Engineer: The target is the ATP-dependent Lon protease from Roseobacteraceae, possibly a single domain of it.

Target sequence: MNKKPAQPHWAKKIRAAIKAADGGPSETDLAEAPVLNYWRPHMSRRGAPILWGMVSGHPRLAGGWITTSQLVAIDANRAWARTASRWYVLGRQFSDYERSIAMGLGVEETPAGFVQIDVPGYRPLDDLSLLDELLGAWRERMVFNDNGEG

Starting minibinder, 65 residues: NENFDEEGNPDYFLLIITIVQVVEPEPGKRYRITITIVIRIRPDKDNKKKSKILSITVTVEDLNQ

Predicted starting complex, target first:
């Protein structure tokens, strides 16, 4: 993976988000955060993880399907996520959306992934172990660019 | 833009539904039927989802070799 220097403003924003995630969200952070339902990780064209999902309570966007800014951390119990821009409260996963589609179609047995969403410019990332590795790699890249080990 | 990963709504996305069924209409004659439905969904600022079926494809694979 080729490492390119991040823009100073973006790198600073990412580092601040990483620091915030290390401390965890406060009750106020989560009370003010938008909710992301039917969420599903994706990869951006730059190889950065993001979340795709149905949002409510977003300060700038109407409700509906969105992509987030770069994901920097996700709660181990999947209750919250931190992107470069904000906290999200995580609700139902994409598998629940698939289940609702199956019920609406009257089909009883469907394999995982039978519903696909093509979001131009993004690729789904269903392997959460790989997601954790990618988040770690991006964190390491941002820490290295900030100071290295001196 | 290449320098920023901003949150946003896509102009559209495609919902692709793939239903796979294995059938045996006669003993020893097994087939895999794949039904693929492609639906374009335009998320707009009015929270109205406009959907359009772009294709329905049925594919049959002979499993008997």
């Amino acid at each position: 993976m080729n490492k390119k220097p991040a823009q100073p403003h973006w790198a600073k924003k990412i580092r601040a988000a990483i620091k915030a995630a290390d401390g965890g969200p406060s009750e106020t952070d989560l009370a003010e955060a938008p909710v992301l339902n039917y969420w599903r990780p994706h990869m951006s064209r730059r190889g950065a993880p993001i979340l795709w999902g149905m949002v409510s309570g977003h300060p700038r966007l109407a409700g509906g399907w969105i992509t987030t800014s770069q994901l920097v951390a996700i709660d181990a119990n999947r209750a919250w996520a931190r992107t470069a821009s904000r906290w999200y409260v995580l609700g139902r996963q994409f598998s629940d959306y698939e289940r609702s589609i199956a019920m609406g179609l009257g089909v009883e047995e469907t394999p995982a992934g039978f519903v696909q969403i093509d979001v131009p410019g993004y690729r789904p990332l269903d392997d959460l172990s790989l997601l954790d590795e990618l988040l770690g790699a991006w964190r390491e890249r941002m820490v290295f660019n900030d100071n290295g080990e001196g | 833009n290449e320098n920023f990963d901003e949150e946003g709504n896509p102009d559209y996305f495609l919902l692709i539904i793939t239903i796979v069924q294995v059938v045996e209409p006669e003993p020893g004659k097994r087939y895999r039927i794949t039904i693929t439905i492609v639906i374009r969904i335009r998320p707009d600022k009015d929270n109205k989802k406009k959907s359009k079926i772009l294709s329905i494809t049925v594919t049959v694979e002979d499993l008997n070799q």

Where does the binder sit?

Analyst: Its first strand pairs with the target's backbone at Phe114, Gln116 and Asp118, laying hydrophobic side chains against the neighboring strands and helix. The binder's preceding loop follows target residues Trp65 to Thr68 and reaches Arg86. However plausible they look, all structures and binding effects here are computed, not measured.

Engineer: With that design as the template, what do Leu14→Val and Ile16→Leu do together?

Analyst: They are predicted to impair binding severely. In the template, these strand residues make backbone hydrogen bonds with target Asp118 and Gln116, respectively, and Leu14 also rests against Asp118. The variant has no reliable modelled placement, so side-chain shape may matter here, though neither substitution can be blamed alone.

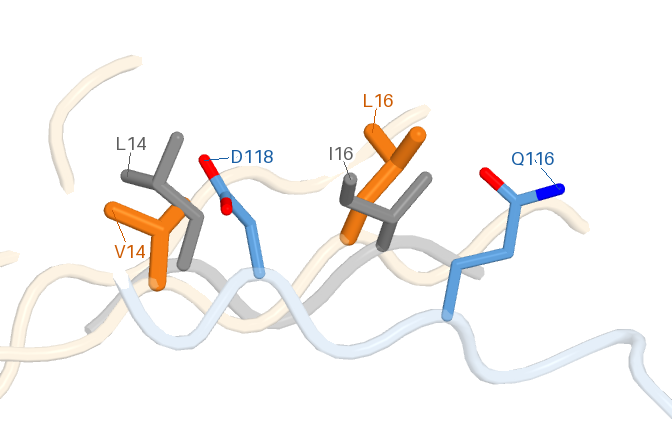
Leu14→Val and Ile16→Leu near target Gln116 and Asp118, with old side chains gray, new ones orange and target residues blue. Only one of the repeated predictions is pictured each time, with dashes for its possible hydrogen bonds; the text goes by what most predictions agree on, which may be fewer bonds.

Engineer: What about Glu6→His with Leu14→Trp?

Analyst: This pair is expected to reduce affinity sharply. The binder's loop residue Glu6 only grazes target Arg60, Thr68 and Ser69. Tryptophan may be too bulky for leucine's place beside target Asp118, but the variant's position is too uncertain to confirm that.

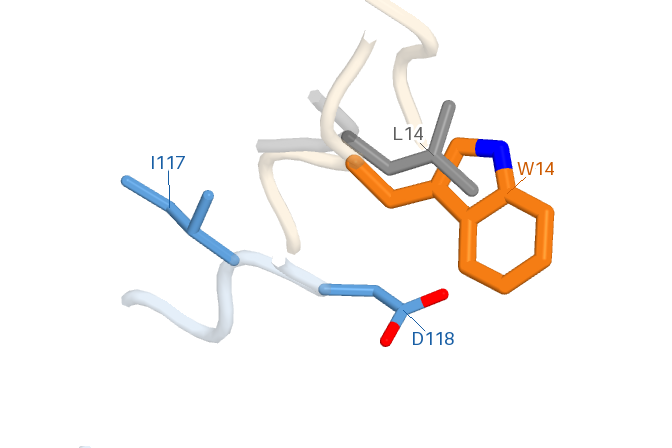
Leu14→Trp beside target Ile117 and Asp118.

Engineer: And Leu14→Tyr with Ile17→Leu?

Analyst: That is computed to be highly unfavorable, leaving no dependable binding geometry. Binder Ile17 normally nestles against target Ile101, Leu105 and Phe114. Altered branching could spoil that fit, or the ring at position 14 could be responsible.

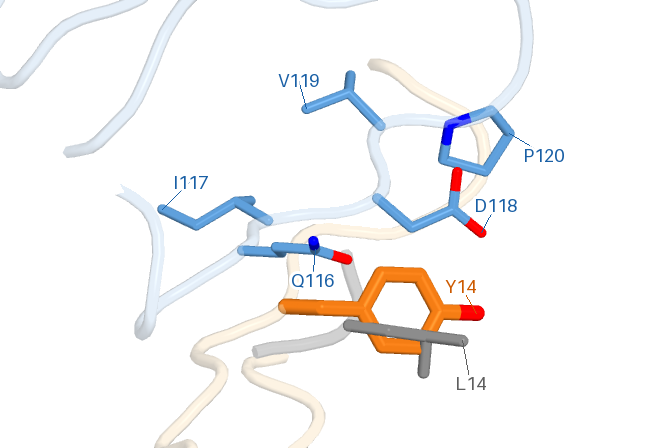
Leu14→Tyr, overlaid on the template's pose, with target Gln116 through Pro120.

Engineer: How does Glu7→Asp fare by itself?

Analyst: It is predicted to impair binding greatly. From the binder's loop, Glu7 forms a salt bridge with target Arg86, hydrogen-bonds to Ser85 and Tyr88, and lies against Thr68. The variant cannot be placed with confidence. Aspartate keeps the charge but is one carbon shorter, which suggests that reach matters.

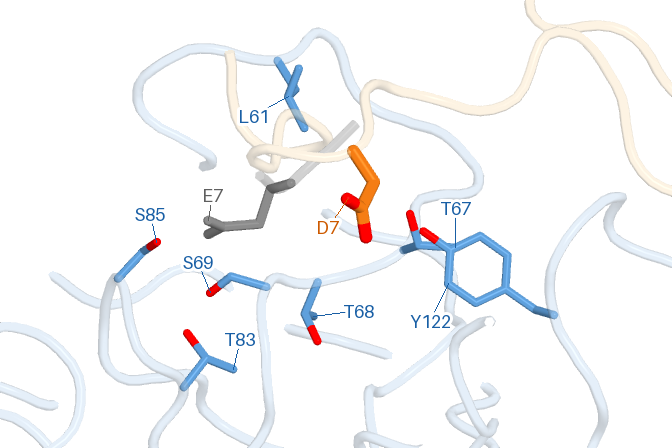
Glu7→Asp, overlaid on the template's pose, near target Leu61, Thr68 and Ser85.

Engineer: What happens with Asn47→Gln, in the binder's third strand?

Analyst: The substitution is expected to reduce affinity steeply, and no clear docking arrangement emerges. Asn47 has no consistent contact with the target in this template, so the contacts do not explain the loss.

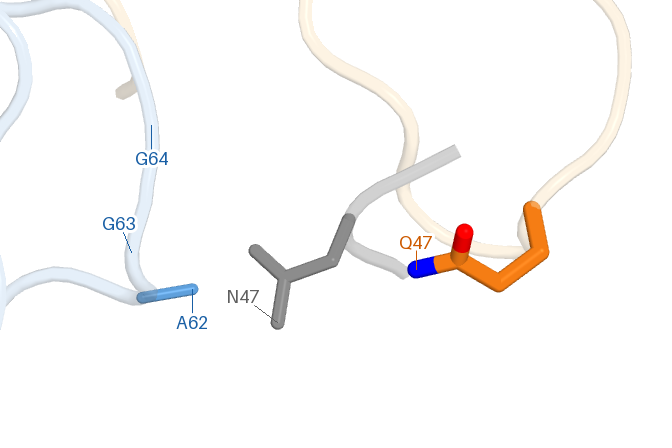
Asn47→Gln, overlaid on the template's pose, near target Ala62, Gly63 and Gly64.

Engineer: What about Asp5→Ile with Leu14→His?

Analyst: Together they are predicted to improve binding, and this variant becomes the template. Binder Asp5 only brushes target Trp10 and Ser69, whereas isoleucine settles against target Ile50. His14 keeps the backbone bond to target Asp118 but loses leucine's packing.

Elsewhere, binder Asn9 gains a hydrogen bond to the backbone of target Ala62, and binder Leu15 meets target Val115, while binder Ile17 loses target Ile101 and Leu105. The new hydrophobic contact at position 5 is a plausible source of the gain, but it is not isolated.

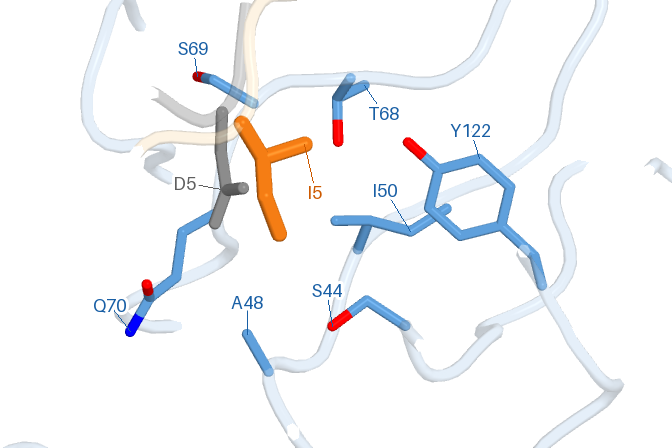
Asp5→Ile among target residues including Ala48, Ile50 and Ser69.

Engineer: On that template, what does Glu7→Asn do?

Analyst: It is computed to be very unfavorable, with no trustworthy placement. Here binder Glu7 makes salt bridges with target Arg60 and Arg86, hydrogen-bonds to His58 and Tyr88, and leans on Leu61 and Thr68. A shorter, neutral amide probably cannot sustain that network.

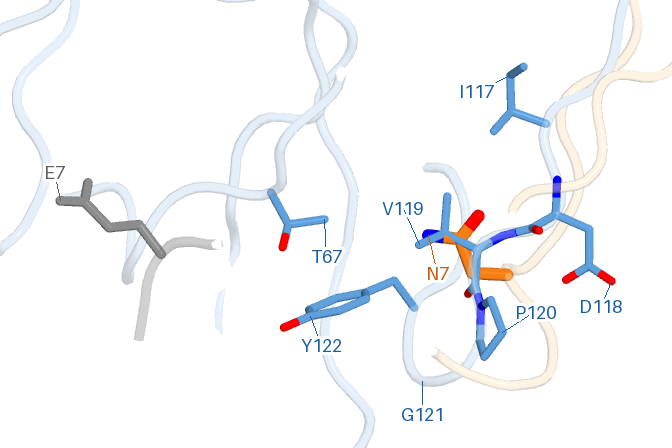
Glu7→Asn, overlaid on the template's pose, with target Thr67 and Ile117 through Tyr122.

Engineer: And Asn1→Ser with Glu2→Lys, at the binder's N-terminus?

Analyst: These are expected to reduce affinity greatly. Binder Asn1 rests on target Trp10, and binder Glu2 lightly touches target Arg46. Serine offers less surface and lysine might repel the arginine, but without a credible model of the complex both ideas are tentative.

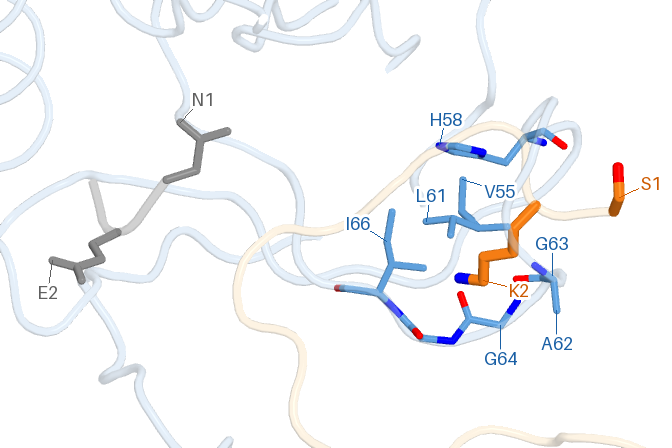
Asn1→Ser and Glu2→Lys, overlaid on the template's pose, with target Val55, His58 and Leu61 through Ile66.

Engineer: How about His14→Leu with Lys49→Trp?

Analyst: The combination is expected to enhance affinity, and both substitutions enter the template. The restored leucine again packs against target Asp118 while keeping the backbone bond. In the binder's third strand, Lys49 hardly reaches target Trp65, but tryptophan lies against target Gly64 and Trp65 and hydrogen-bonds to the Gly63 backbone. Binder Asn47 also gains contact with target Ala62. A broad ring seems suited to this glycine-rich surface, although either substitution may contribute.

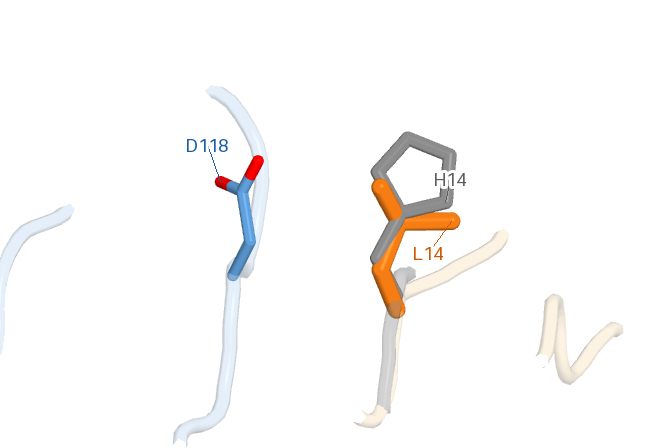
His14→Leu beside target Asp118.

Engineer: What do Leu14→Ala and Ile17→Met do?

Analyst: They are predicted to impair binding badly, and the binder's position becomes uncertain. Alanine removes most of the side chain that meets target Asp118, while flexible methionine replaces a branched residue against target Phe114. Either could loosen the strand's fit.

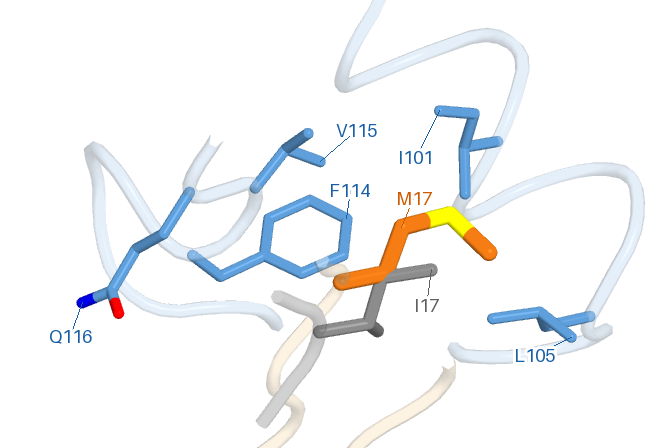
Ile17→Met near target Ile101, Leu105 and Phe114 through Gln116.

Engineer: And Glu6→Met alone?

Analyst: That is computed to be strongly unfavorable, with no convincing bound arrangement. Binder Glu6 merely skims target Thr67, Thr68 and Ser69, so its contacts do not account for so large an effect.

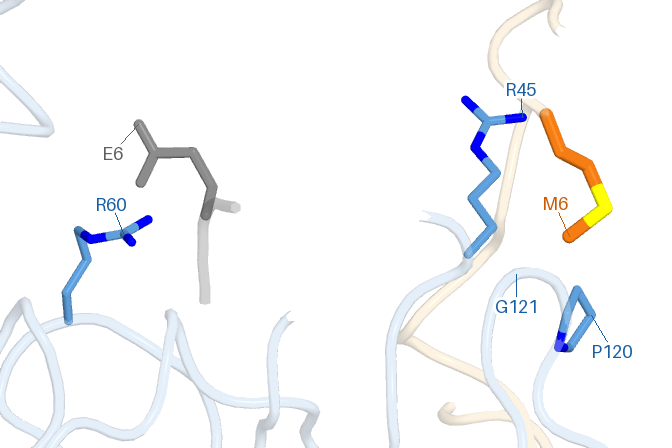
Glu6→Met, overlaid on the template's pose, with target Arg45, Arg60, Pro120 and Gly121.

Engineer: What does Asn3→Asp do?

Analyst: It is predicted to improve binding and is carried into the template. This loop position trades packing against target Trp10 for a hydrogen bond to target Gln7, and binder Ile17 regains target Leu105. The gain belongs to this single substitution, perhaps because a carboxylate is a good acceptor for glutamine's amide.

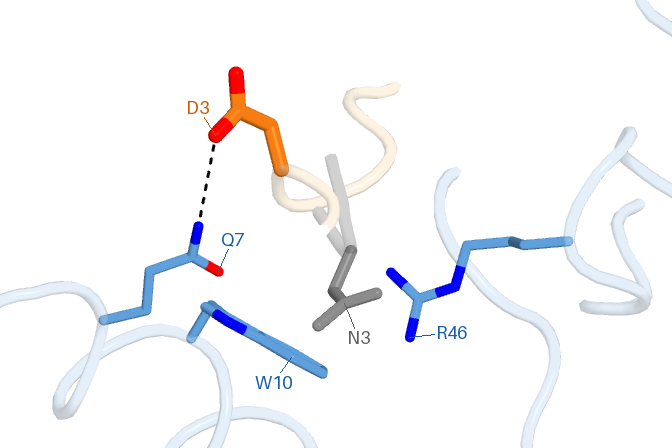
Asn3→Asp near target Gln7, Trp10 and Arg46.

Engineer: How does Ile5→Val with Glu7→Trp compare?

Analyst: This variant is expected to reduce affinity. The smaller valine loses target Ile50 and only brushes Ser69. Tryptophan lies against target Leu61 and Ile66 but gives up glutamate's salt bridges and hydrogen bonds. Binder Glu6 now pairs with target Arg86, contacts Ser85 and bonds to the Ser69 backbone, while binder Leu15 and Ile17 lose target Ile101 and Leu105, respectively. The new contacts apparently fall short of replacing the old.

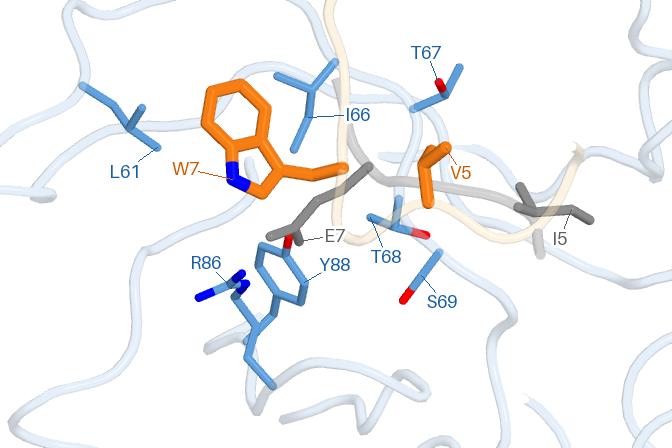
Glu7→Trp and Ile5→Val near target Leu61, Ile66, Ser69, Arg86 and Tyr88.

Engineer: What about Pro10→Val, in the binder's loop?

Analyst: Predicted binding is essentially unchanged, so the template keeps proline. Valine retains the contact with target Ile66 and adds packing and a backbone hydrogen bond with target Trp65. Meanwhile, binder Asn9 shifts its hydrogen bond from the backbone of target Trp65 to that of Ala62. The rearrangement may amount to an even trade.

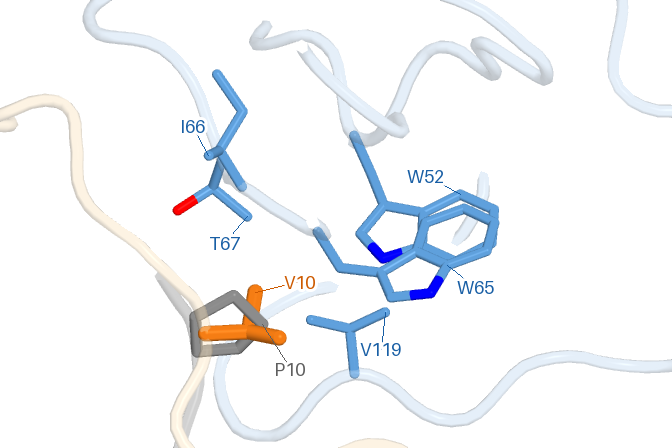
Pro10→Val among target Trp52, Trp65, Ile66, Thr67 and Val119.

Engineer: And Glu7→Ser?

Analyst: Serine is computed to be highly unfavorable, leaving the binding mode unresolved. Small and uncharged, it presumably cannot bridge target Arg60 and Arg86 while reaching His58 and Tyr88, as glutamate does.

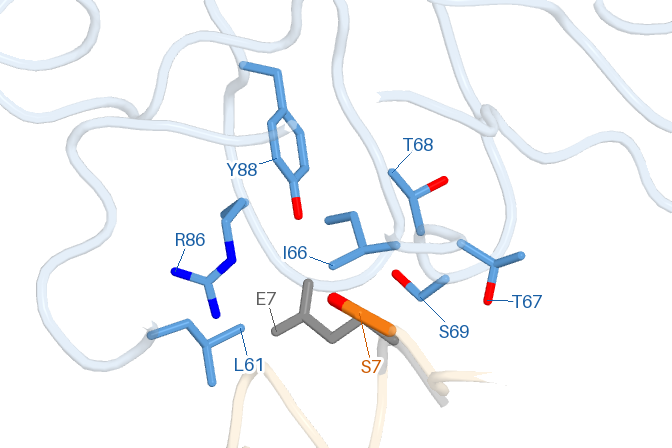
Glu7→Ser near target Leu61, Thr68, Arg86 and Tyr88.

Engineer: What comes of Ile41→Leu with Trp49→Phe?

Analyst: The pair is predicted to impair binding. Position 41, in the binder's second strand, loses its faint contact with target Trp65. Phenylalanine keeps target Trp65 but no longer covers Gly64. Binder Pro10 also moves from target Ile66 to Trp52, and binder Leu15 loses target Ile101. The smaller ring may be the cause, though the two substitutions are not separated.

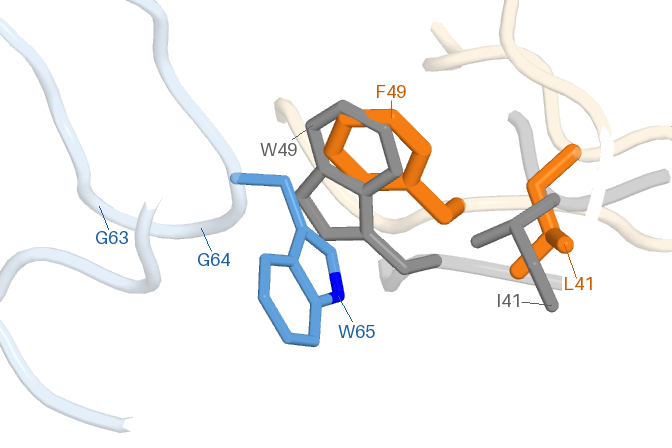
Trp49→Phe and Ile41→Leu beside target Gly63, Gly64 and Trp65.

Engineer: Which design ranks highest overall?

Analyst: The template carrying Asn3→Asp, Asp5→Ile and Lys49→Trp, with leucine back at position 14. Its interface is modelled with confidence, and it is expected to enhance affinity greatly over the start.

Final sequence: NEDFIEEGNPDYFLLIITIVQVVEPEPGKRYRITITIVIRIRPDKDNKWKSKILSITVTVEDLNQ

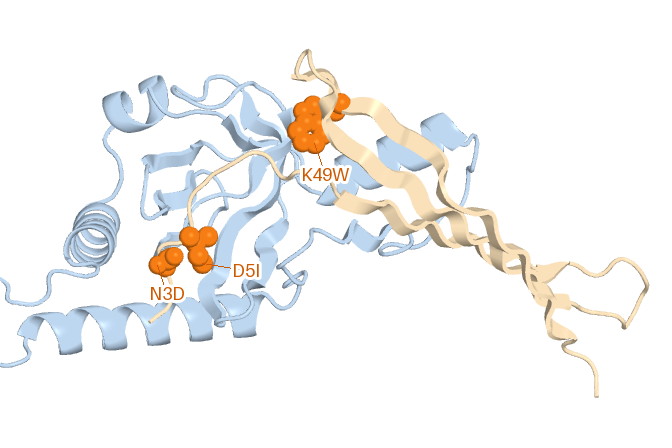
The whole final complex, with the target pale blue, the binder pale orange and side chains that differ from the start as orange spheres.

Engineer: So what does this target want from a binder?

Analyst: The predictions favor a strand whose residues 14, 16 and 18 pair with the backbone of target Asp118, Gln116 and Phe114. Hydrophobic side chains support it: binder Phe13 against target Trp52 and Trp65, and binder Leu15 and Ile17 against the target helix bearing Tyr97, Ile101 and Leu105. Leucine suits position 14, where histidine also appears tolerable.

In the binder's loop, they favor glutamate at 7, with the length and charge to engage target Arg60 and Arg86, and aspartate at 3 for target Gln7. Isoleucine at 5 against target Ile50 and tryptophan at 49 over target Gly64 and Trp65 are also favored, though only on evidence from paired substitutions.

The predictions argue against replacing binder Glu7, and for caution in reshaping positions 14, 16 and 17 or the first two residues. Sparse contact does not make a position safe to change, since Glu6→Met and Asn47→Gln are each computed to be strongly unfavorable.